# Tuning a minibinder against the molybdopterin synthase catalytic subunit

A tyrosine on a surface loop is the landmark of this site on the molybdopterin synthase catalytic subunit from Gammaproteobacteria. Nearby are two tryptophans and a helix bearing methionine and lysines. A 91-residue minibinder meets this surface mainly with helices 1 and 4.

Target sequence: MLKQEISIQTDDFSLADEVALLEKDNVTDGAVVTFTGRVRNNNNGNSVTTLTLEHYPGMTEKSLAKIIIQAKERWNIGRVKVIHRIGELSIGDQIVFVGVTSKHRQDAFAANEFIMDYLKVKAPFWKKEQITDDGQTSENWLDAKNSDSDKADLWS

Starting binder: MTEAERREERRQEYARQGHEFMLRVSAGFYDGDAKKFAREARKFLKHFAKHIRKADADRVDRHLDAGETEEAADAFLEVFMSMPPDPDANQ

Computed backbone of the complex, before any changes:
Amino acid sequence: MLKQEISIQTDDFSLADEVALLEKDNVTDGAVVTFTGRVRNNNNGNSVTTLTLEHYPGMTEKSLAKIIIQAKERWNIGRVKVIHRIGELSIGDQIVFVGVTSKHRQDAFAANEFIMDYLKVKAPFWKKEQITDDGQTSENWLDAKNSDSDKADLWS
Amino acid sequence: MTEAERREERRQEYARQGHEFMLRVSAGFYDGDAKKFAREARKFLKHFAKHIRKADADRVDRHLDAGETEEAADAFLEVFMSMPPDPDANQ
């Protein structure tokens, strides 16, 4: 059975279950590094109703697979799991999980950060918010690097 | 309207168009429709030409001309990931 390293999904996920999967029968890797991110409210005076995360079927998966391959080529890592939620999310919802195991903590941290940085870069084409103001709903595309606006933020 | 507000409007339209074009490229690739993928990828490259290095666009075109769909998708993704998040970023 293929161990699914990448999941792009609407459904929530269990951090505890994902960590358990990375650790199950893993007697060779002494380090497990994980990252999780959540939707945060970014206080700028506007009401944010929801955050909608978009992806590009086939292309998003290929891009993530390429970045995981690059991480494996650069560092000695064992297991890797990336989960990214898509669709409509509310403030406080989990968005992303990145888990990496390795014999050496330095490789696990470096690979995790490399993958996480890729995920942050995609925000200009992944993330839009719906803003409801006086009963009117509008769409607003968010900048991954902009943390100080009227906008919800992925995990800052 | 201030210049900052006009710049933000351009950024919003840029992102919206990027999303719309990518959906069409993605649909061609996901469906395994090499002709649609090639057509939509070329439309993307033409529309965003001023934000794309010519050498990078040419590399995508070479793979498309050769019928190398997986390699074209890889090259196209490099273009997509290298594009500025703000159309005015070099100004």

All structures and effects described here come from computation, with no experimental measurement. Each design is compared with the parent sequence, meaning the best one so far, and its substitutions are dropped unless stated otherwise.

## 1. F37L

Binder Phe37, in helix 2, only grazes target Met59. With leucine there, the design is predicted to bind far worse. Leu37 has no lasting target contact and the binder shifts, so the ring may help brace the interface helices.

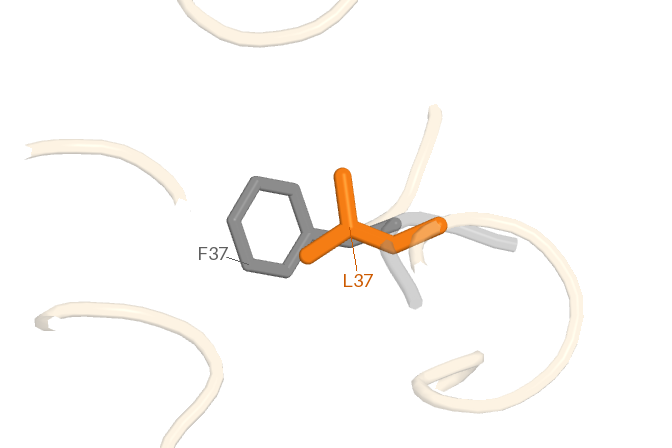
F37L with the old binder laid onto the new pose; close-ups show old side chains in gray, new ones in orange and target residues, when near enough, in blue. These views use one predicted model apiece and draw its polar contacts as dashes; only those that persist from model to model count as bonds in the text.

## 2. F76K

Binder Phe76, in helix 4, rests against target Met59. Lysine is predicted to weaken binding greatly. No reliable complex emerges, plausibly because a charge is costly in this hydrophobic spot.

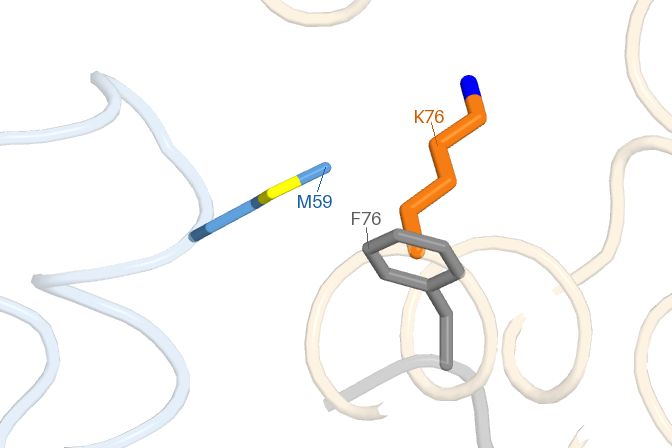
F76K beside target Met59.

## 3. Q12T

In helix 1, binder Gln12 hydrogen-bonds to target Asn140 and the Trp141 backbone. The predicted effect of threonine is negative. Thr12 merely brushes Trp141 and is probably too short to keep those bonds.

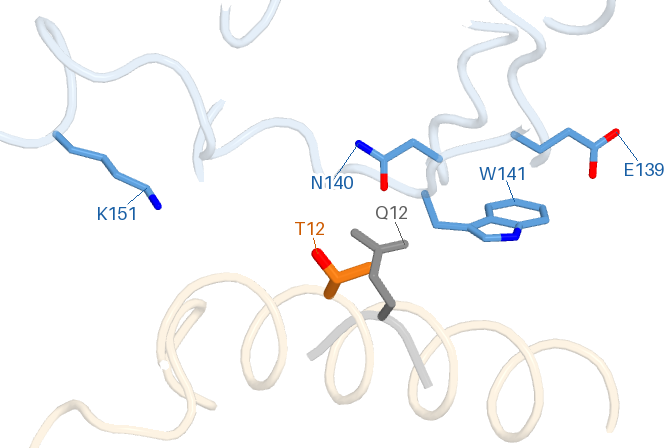
Q12T with target Glu139, Asn140, Trp141 and Lys151.

## 4. H19S and S26M

On helix 1, binder His19 touches target Glu54 and Trp141 and hydrogen-bonds to Tyr56. Binder Ser26 touches that tyrosine and bonds to the target's Pro57 backbone. The pair is predicted to be very harmful. The binder has no dependable placement; lost polar contacts or crowding by methionine could be responsible.

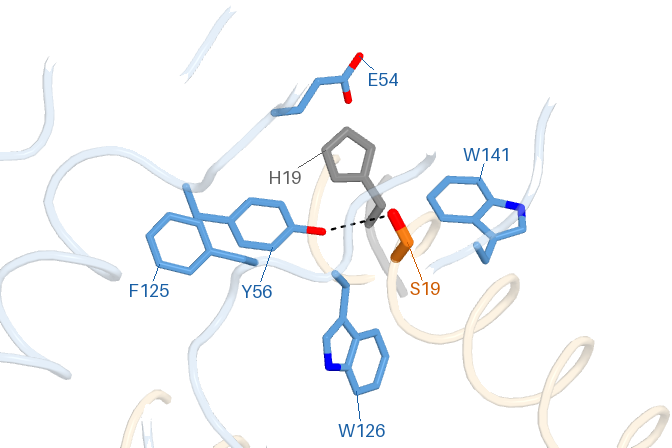
H19S with target Glu54, Tyr56, Trp126 and Trp141.

## 5. H19Y and L23V

Binder His19 and its helix 1 neighbor Leu23 both lie against target Tyr56. This design is predicted to bind worse. Both new residues still touch Tyr56, but Tyr19 hydrogen-bonds to target Glu54 instead. The cost may lie in that exchange or in valine's shorter reach.

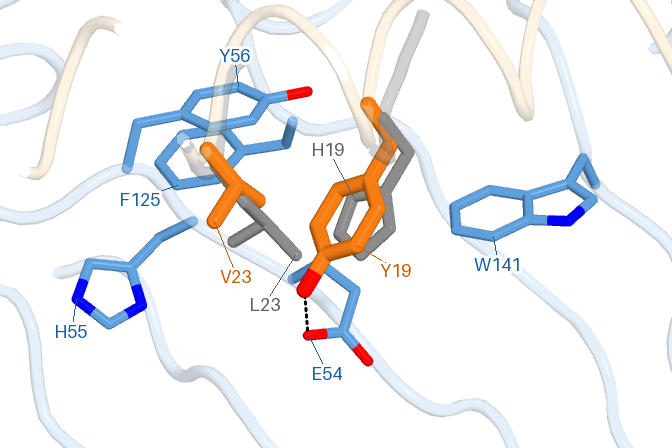
H19Y and L23V with target Glu54, Tyr56 and Trp141.

## 6. R11E and Y30L

Binder Arg11 bonds to the target's Trp141 backbone and touches Asp143, but sits near the target's positive Lys151. Further along helix 1, Tyr30 covers target Pro57. Together the substitutions are predicted to strengthen binding, and both enter the parent sequence.

Glu11 makes no persistent contact, while Leu30 keeps the contact with Pro57. Binder His19 gains a hydrogen bond to target Glu54, and binder Ala15 and Phe80 switch to target Trp126 and Pro124, respectively. Relief of charge repulsion or a better fit on the proline could explain the gain, but neither substitution is tested alone.

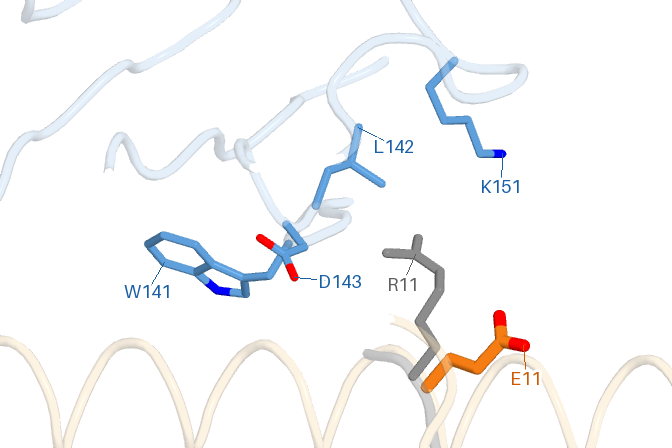
R11E with target Trp141, Asp143 and Lys151.

## 7. H19M and D74Y

Binder His19 now hydrogen-bonds to target Glu54 and Tyr56, while Asp74 in binder helix 4 forms a salt bridge with target Lys62. The predicted effect is strongly negative. No convincing arrangement is found, perhaps because methionine cannot replace those hydrogen bonds and tyrosine lacks the charge.

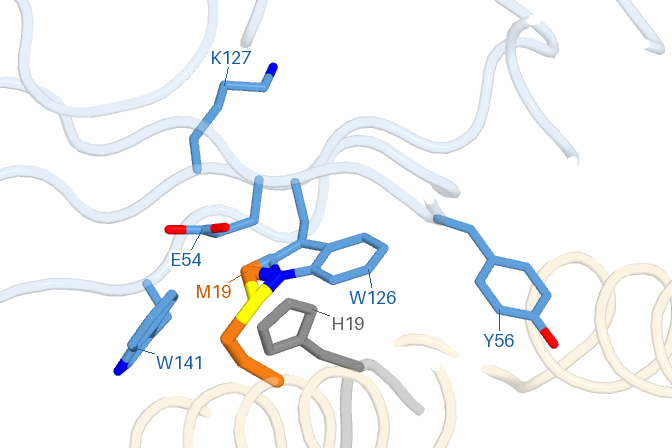
H19M with target Glu54, Tyr56 and Trp126.

## 8. A73V

Binder Ala73, in helix 4, tucks against target Met59 and Lys62. Valine is predicted to be harmful. It keeps both partners, but binder Met22 loses Met59 and binder Leu77 loses Lys62, suggesting that the extra bulk wedges the surfaces apart.

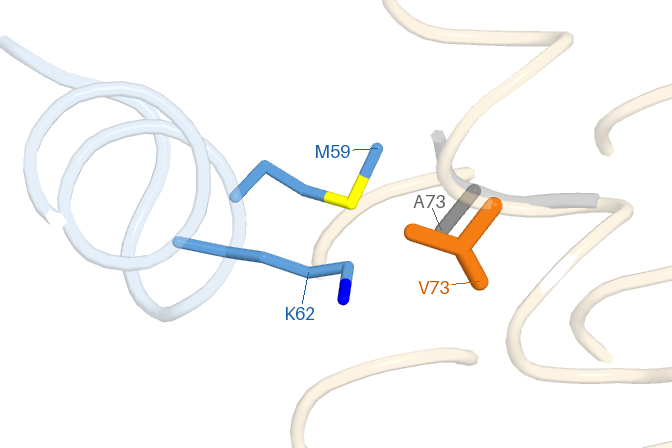
A73V with target Met59 and Lys62.

## 9. Q12N and F80H

Binder Gln12 bonds to target Asn140. Binder Phe80, in helix 4, touches target Tyr56 and Pro124, and its backbone bonds to target Lys145. Predicted binding is about unchanged. Asn12 keeps its hydrogen bond and His80 retains only Pro124, so an amide and a flat ring may preserve enough.

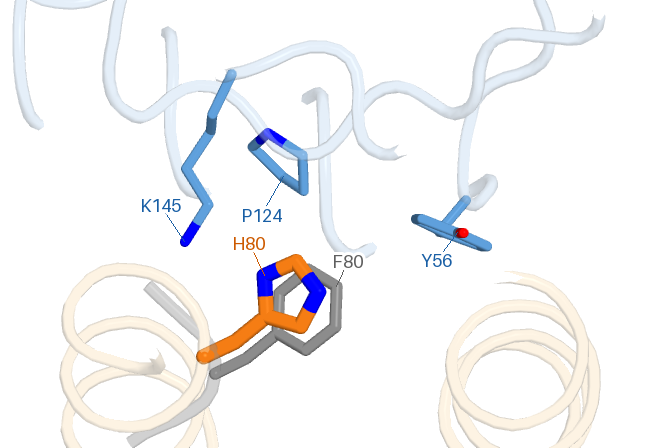
F80H with target Tyr56, Pro124 and Lys145.

## 10. L23F and E78Y

Binder Leu23 leans on target Tyr56, while Glu78 in binder helix 4 just reaches target Lys66. The substitutions are predicted to weaken binding. Phe23 only skims target Tyr56 and Pro57, and Tyr78 has no stable partner. Poorer packing or the loss of a negative charge near lysine could contribute.

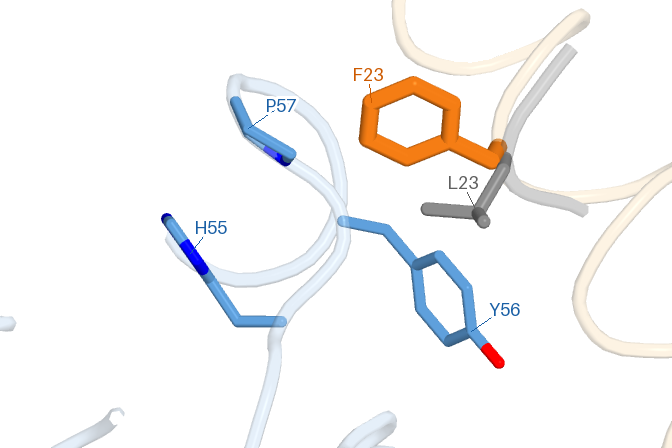
L23F with target His55, Tyr56 and Pro57.

## 11. F29E and F76V

Binder Phe29, in helix 1, spans target Gly58, Met59 and Lys62, and binder Phe76 also meets Met59. The design is predicted to bind much worse. Its placement is uncertain, but stripping hydrophobic cover from Met59 while adding a charge is a likely cause.

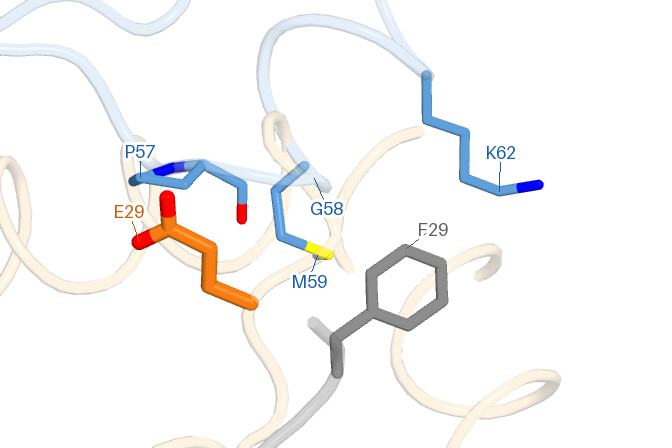
F29E laid onto the earlier design's pose, with target Pro57, Gly58, Met59 and Lys62.

## 12. F76I

Here binder Phe76, next to target Met59, becomes isoleucine. The substitution is predicted to be harmless, without a clear gain. Ile76 hardly reaches Met59, while binder Val25 comes into contact with it. Given the lysine result, hydrophobicity seems to matter more here than a ring.

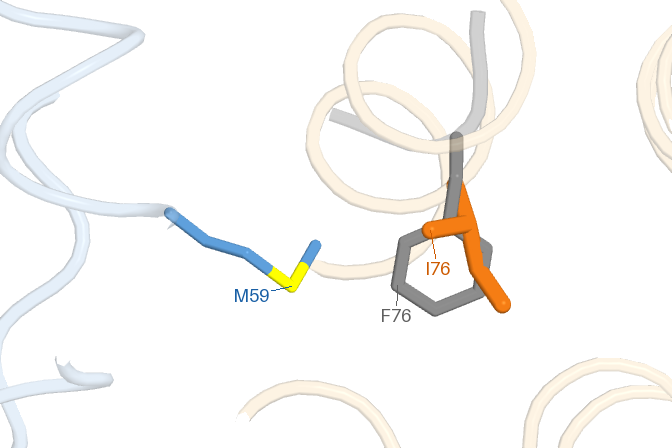
F76I beside target Met59.

## 13. L77A

Binder Leu77, in helix 4, nestles among target Met59, Lys62 and Ser63. Trimming it to alanine is predicted to weaken binding sharply. Ala77 touches target Lys62 and Lys66 but misses Met59, and binder His19 loses its bond to target Glu54. Leucine's bulk probably helps seat the wider interface.

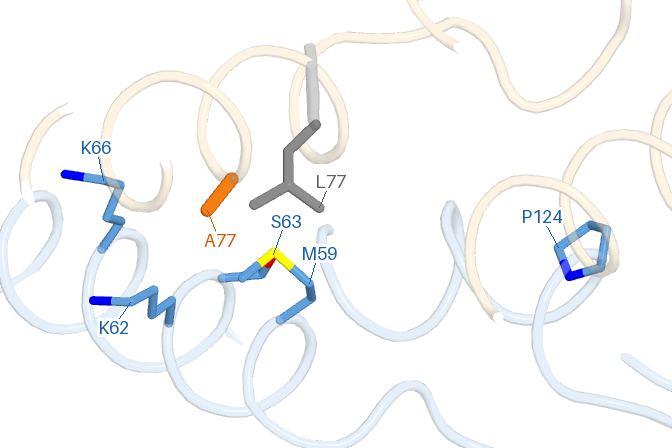
L77A with target Met59, Lys62, Ser63 and Lys66.

## 14. A73L and L77R

Binder Ala73 and Leu77 both contact target Met59 and Lys62. A large negative effect is predicted. There is no trustworthy complex to inspect, though leucine could crowd the interface and arginine would bring positive charge near Lys62.

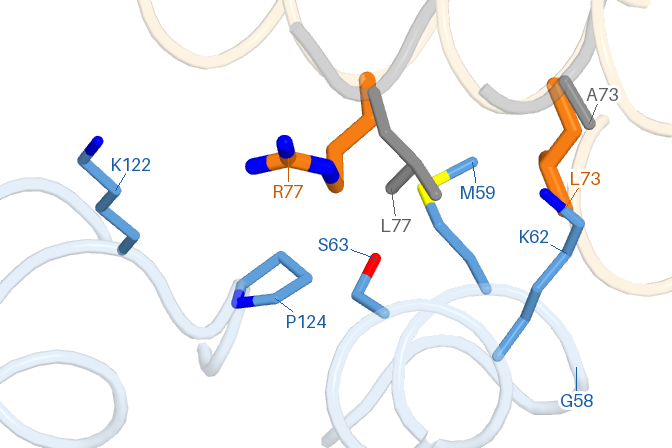
L77R and A73L with target Met59, Lys62, Ser63 and Lys122.

## 15. A57M and L77I

Binder Ala57, in helix 3, has no regular target contact, whereas Leu77 meets target Met59, Lys62 and Ser63. The predicted effect is roughly neutral. Binder Met57 stays unengaged, and Ile77 touches target Met59, Ser63 and Pro124. Isoleucine apparently supplies the bulk that alanine lacks.

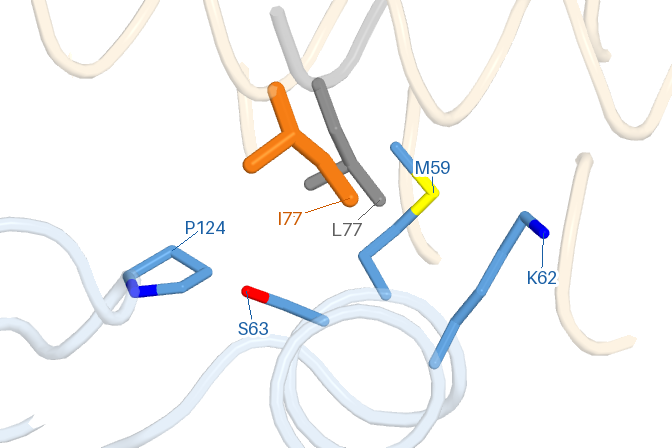
L77I with target Met59, Lys62, Ser63 and Pro124.

## 16. Q12N and H19F

Binder Gln12 hydrogen-bonds to target Asn140, and binder His19 to target Glu54 and Tyr56. This combination is predicted to bind far worse. Asn12 makes only glancing contact, while Phe19 fits against the target's aromatic residues without hydrogen bonds. Since design 9 tolerates Q12N, H19F is the likelier cause, though it is not isolated.

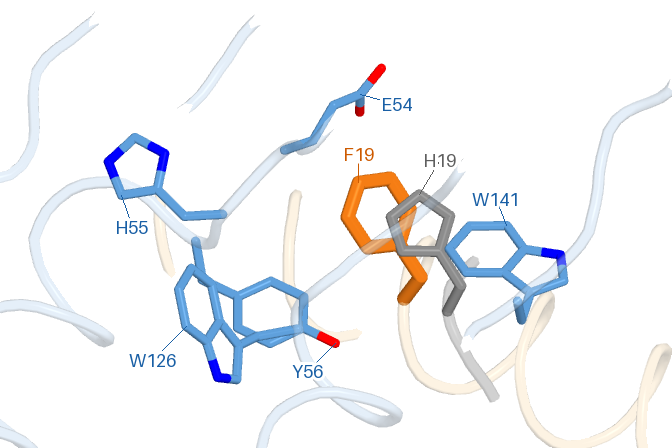
H19F with target Glu54, Tyr56, Trp126 and Trp141.

## 17. A15Q

Binder Ala15, in helix 1, touches target Trp126. Glutamine is predicted to be helpful and joins the parent sequence. Gln15 has the same partner, while binder Leu77 trades target Ser63 for Pro124. The longer side chain may cover more of the tryptophan ring, although the contacts alone do not explain the gain.

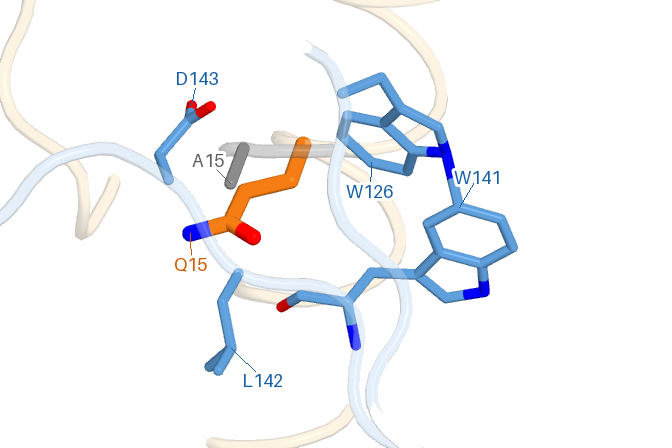
A15Q with target Trp126, Trp141, Leu142 and Asp143.

## 18. H19I and L77N

Binder His19 bridges target Glu54 and Tyr56, and binder Leu77 now touches target Met59, Lys62 and Pro124. Replacing both is predicted to be severely harmful. The binder shifts, leaving Ile19 against target Trp126 and Trp141, while Asn77 touches Met59 and bonds to its backbone. That bond probably cannot repay the lost polar bridge and hydrophobic packing.

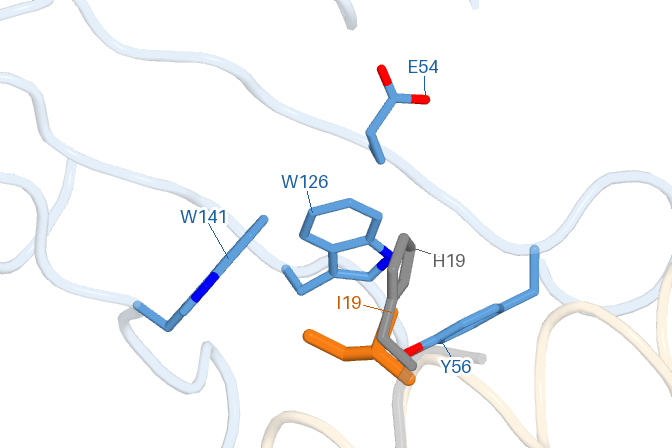
H19I with target Glu54, Tyr56, Trp126 and Trp141.

## What this target wants from a binder

The best sequence is design 17, which carries R11E, A15Q and Y30L. It is predicted to bind far better than the start, with a confidently modelled interface.

Final binder: MTEAERREEREQEYQRQGHEFMLRVSAGFLDGDAKKFAREARKFLKHFAKHIRKADADRVDRHLDAGETEEAADAFLEVFMSMPPDPDANQ

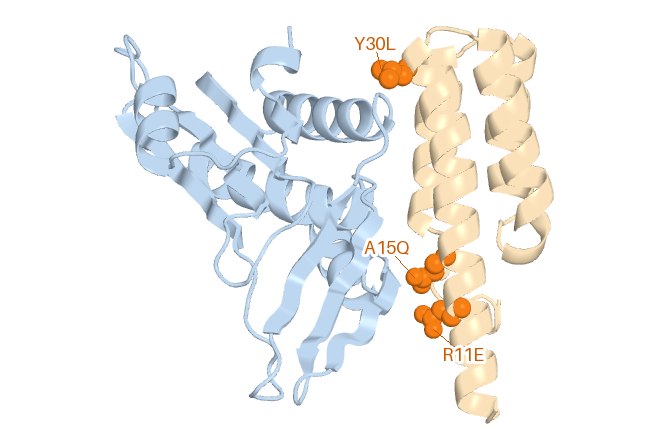
The final complex, with the target pale blue, the binder pale orange and side chains that differ from the start as orange spheres.

The predictions favor hydrophobic cover around target Met59, supplied by binder Met22, Phe29, Phe37, Ala73 and Leu77. Position 77 suits leucine or isoleucine, position 73 does best small, and position 37 prefers phenylalanine to leucine. Nearby position 76 accepts phenylalanine or isoleucine.

At target Tyr56, they favor binder His19, which also hydrogen-bonds to target Glu54. Every design replacing it is predicted to bind worse, though each carries a second substitution. Binder Leu23, Ser26 and Leu30 line the same target loop, and binder Gln15 is preferred to alanine against target Trp126.

At the rim, the favored model pairs binder Glu70, Asp74 and Glu78 with target Lys62 and Lys66, and no longer puts arginine near target Lys151. The predictions argue against placing charges in the hydrophobic patch, shrinking binder Leu77, enlarging Ala73 or trading His19 for a nonpolar side chain.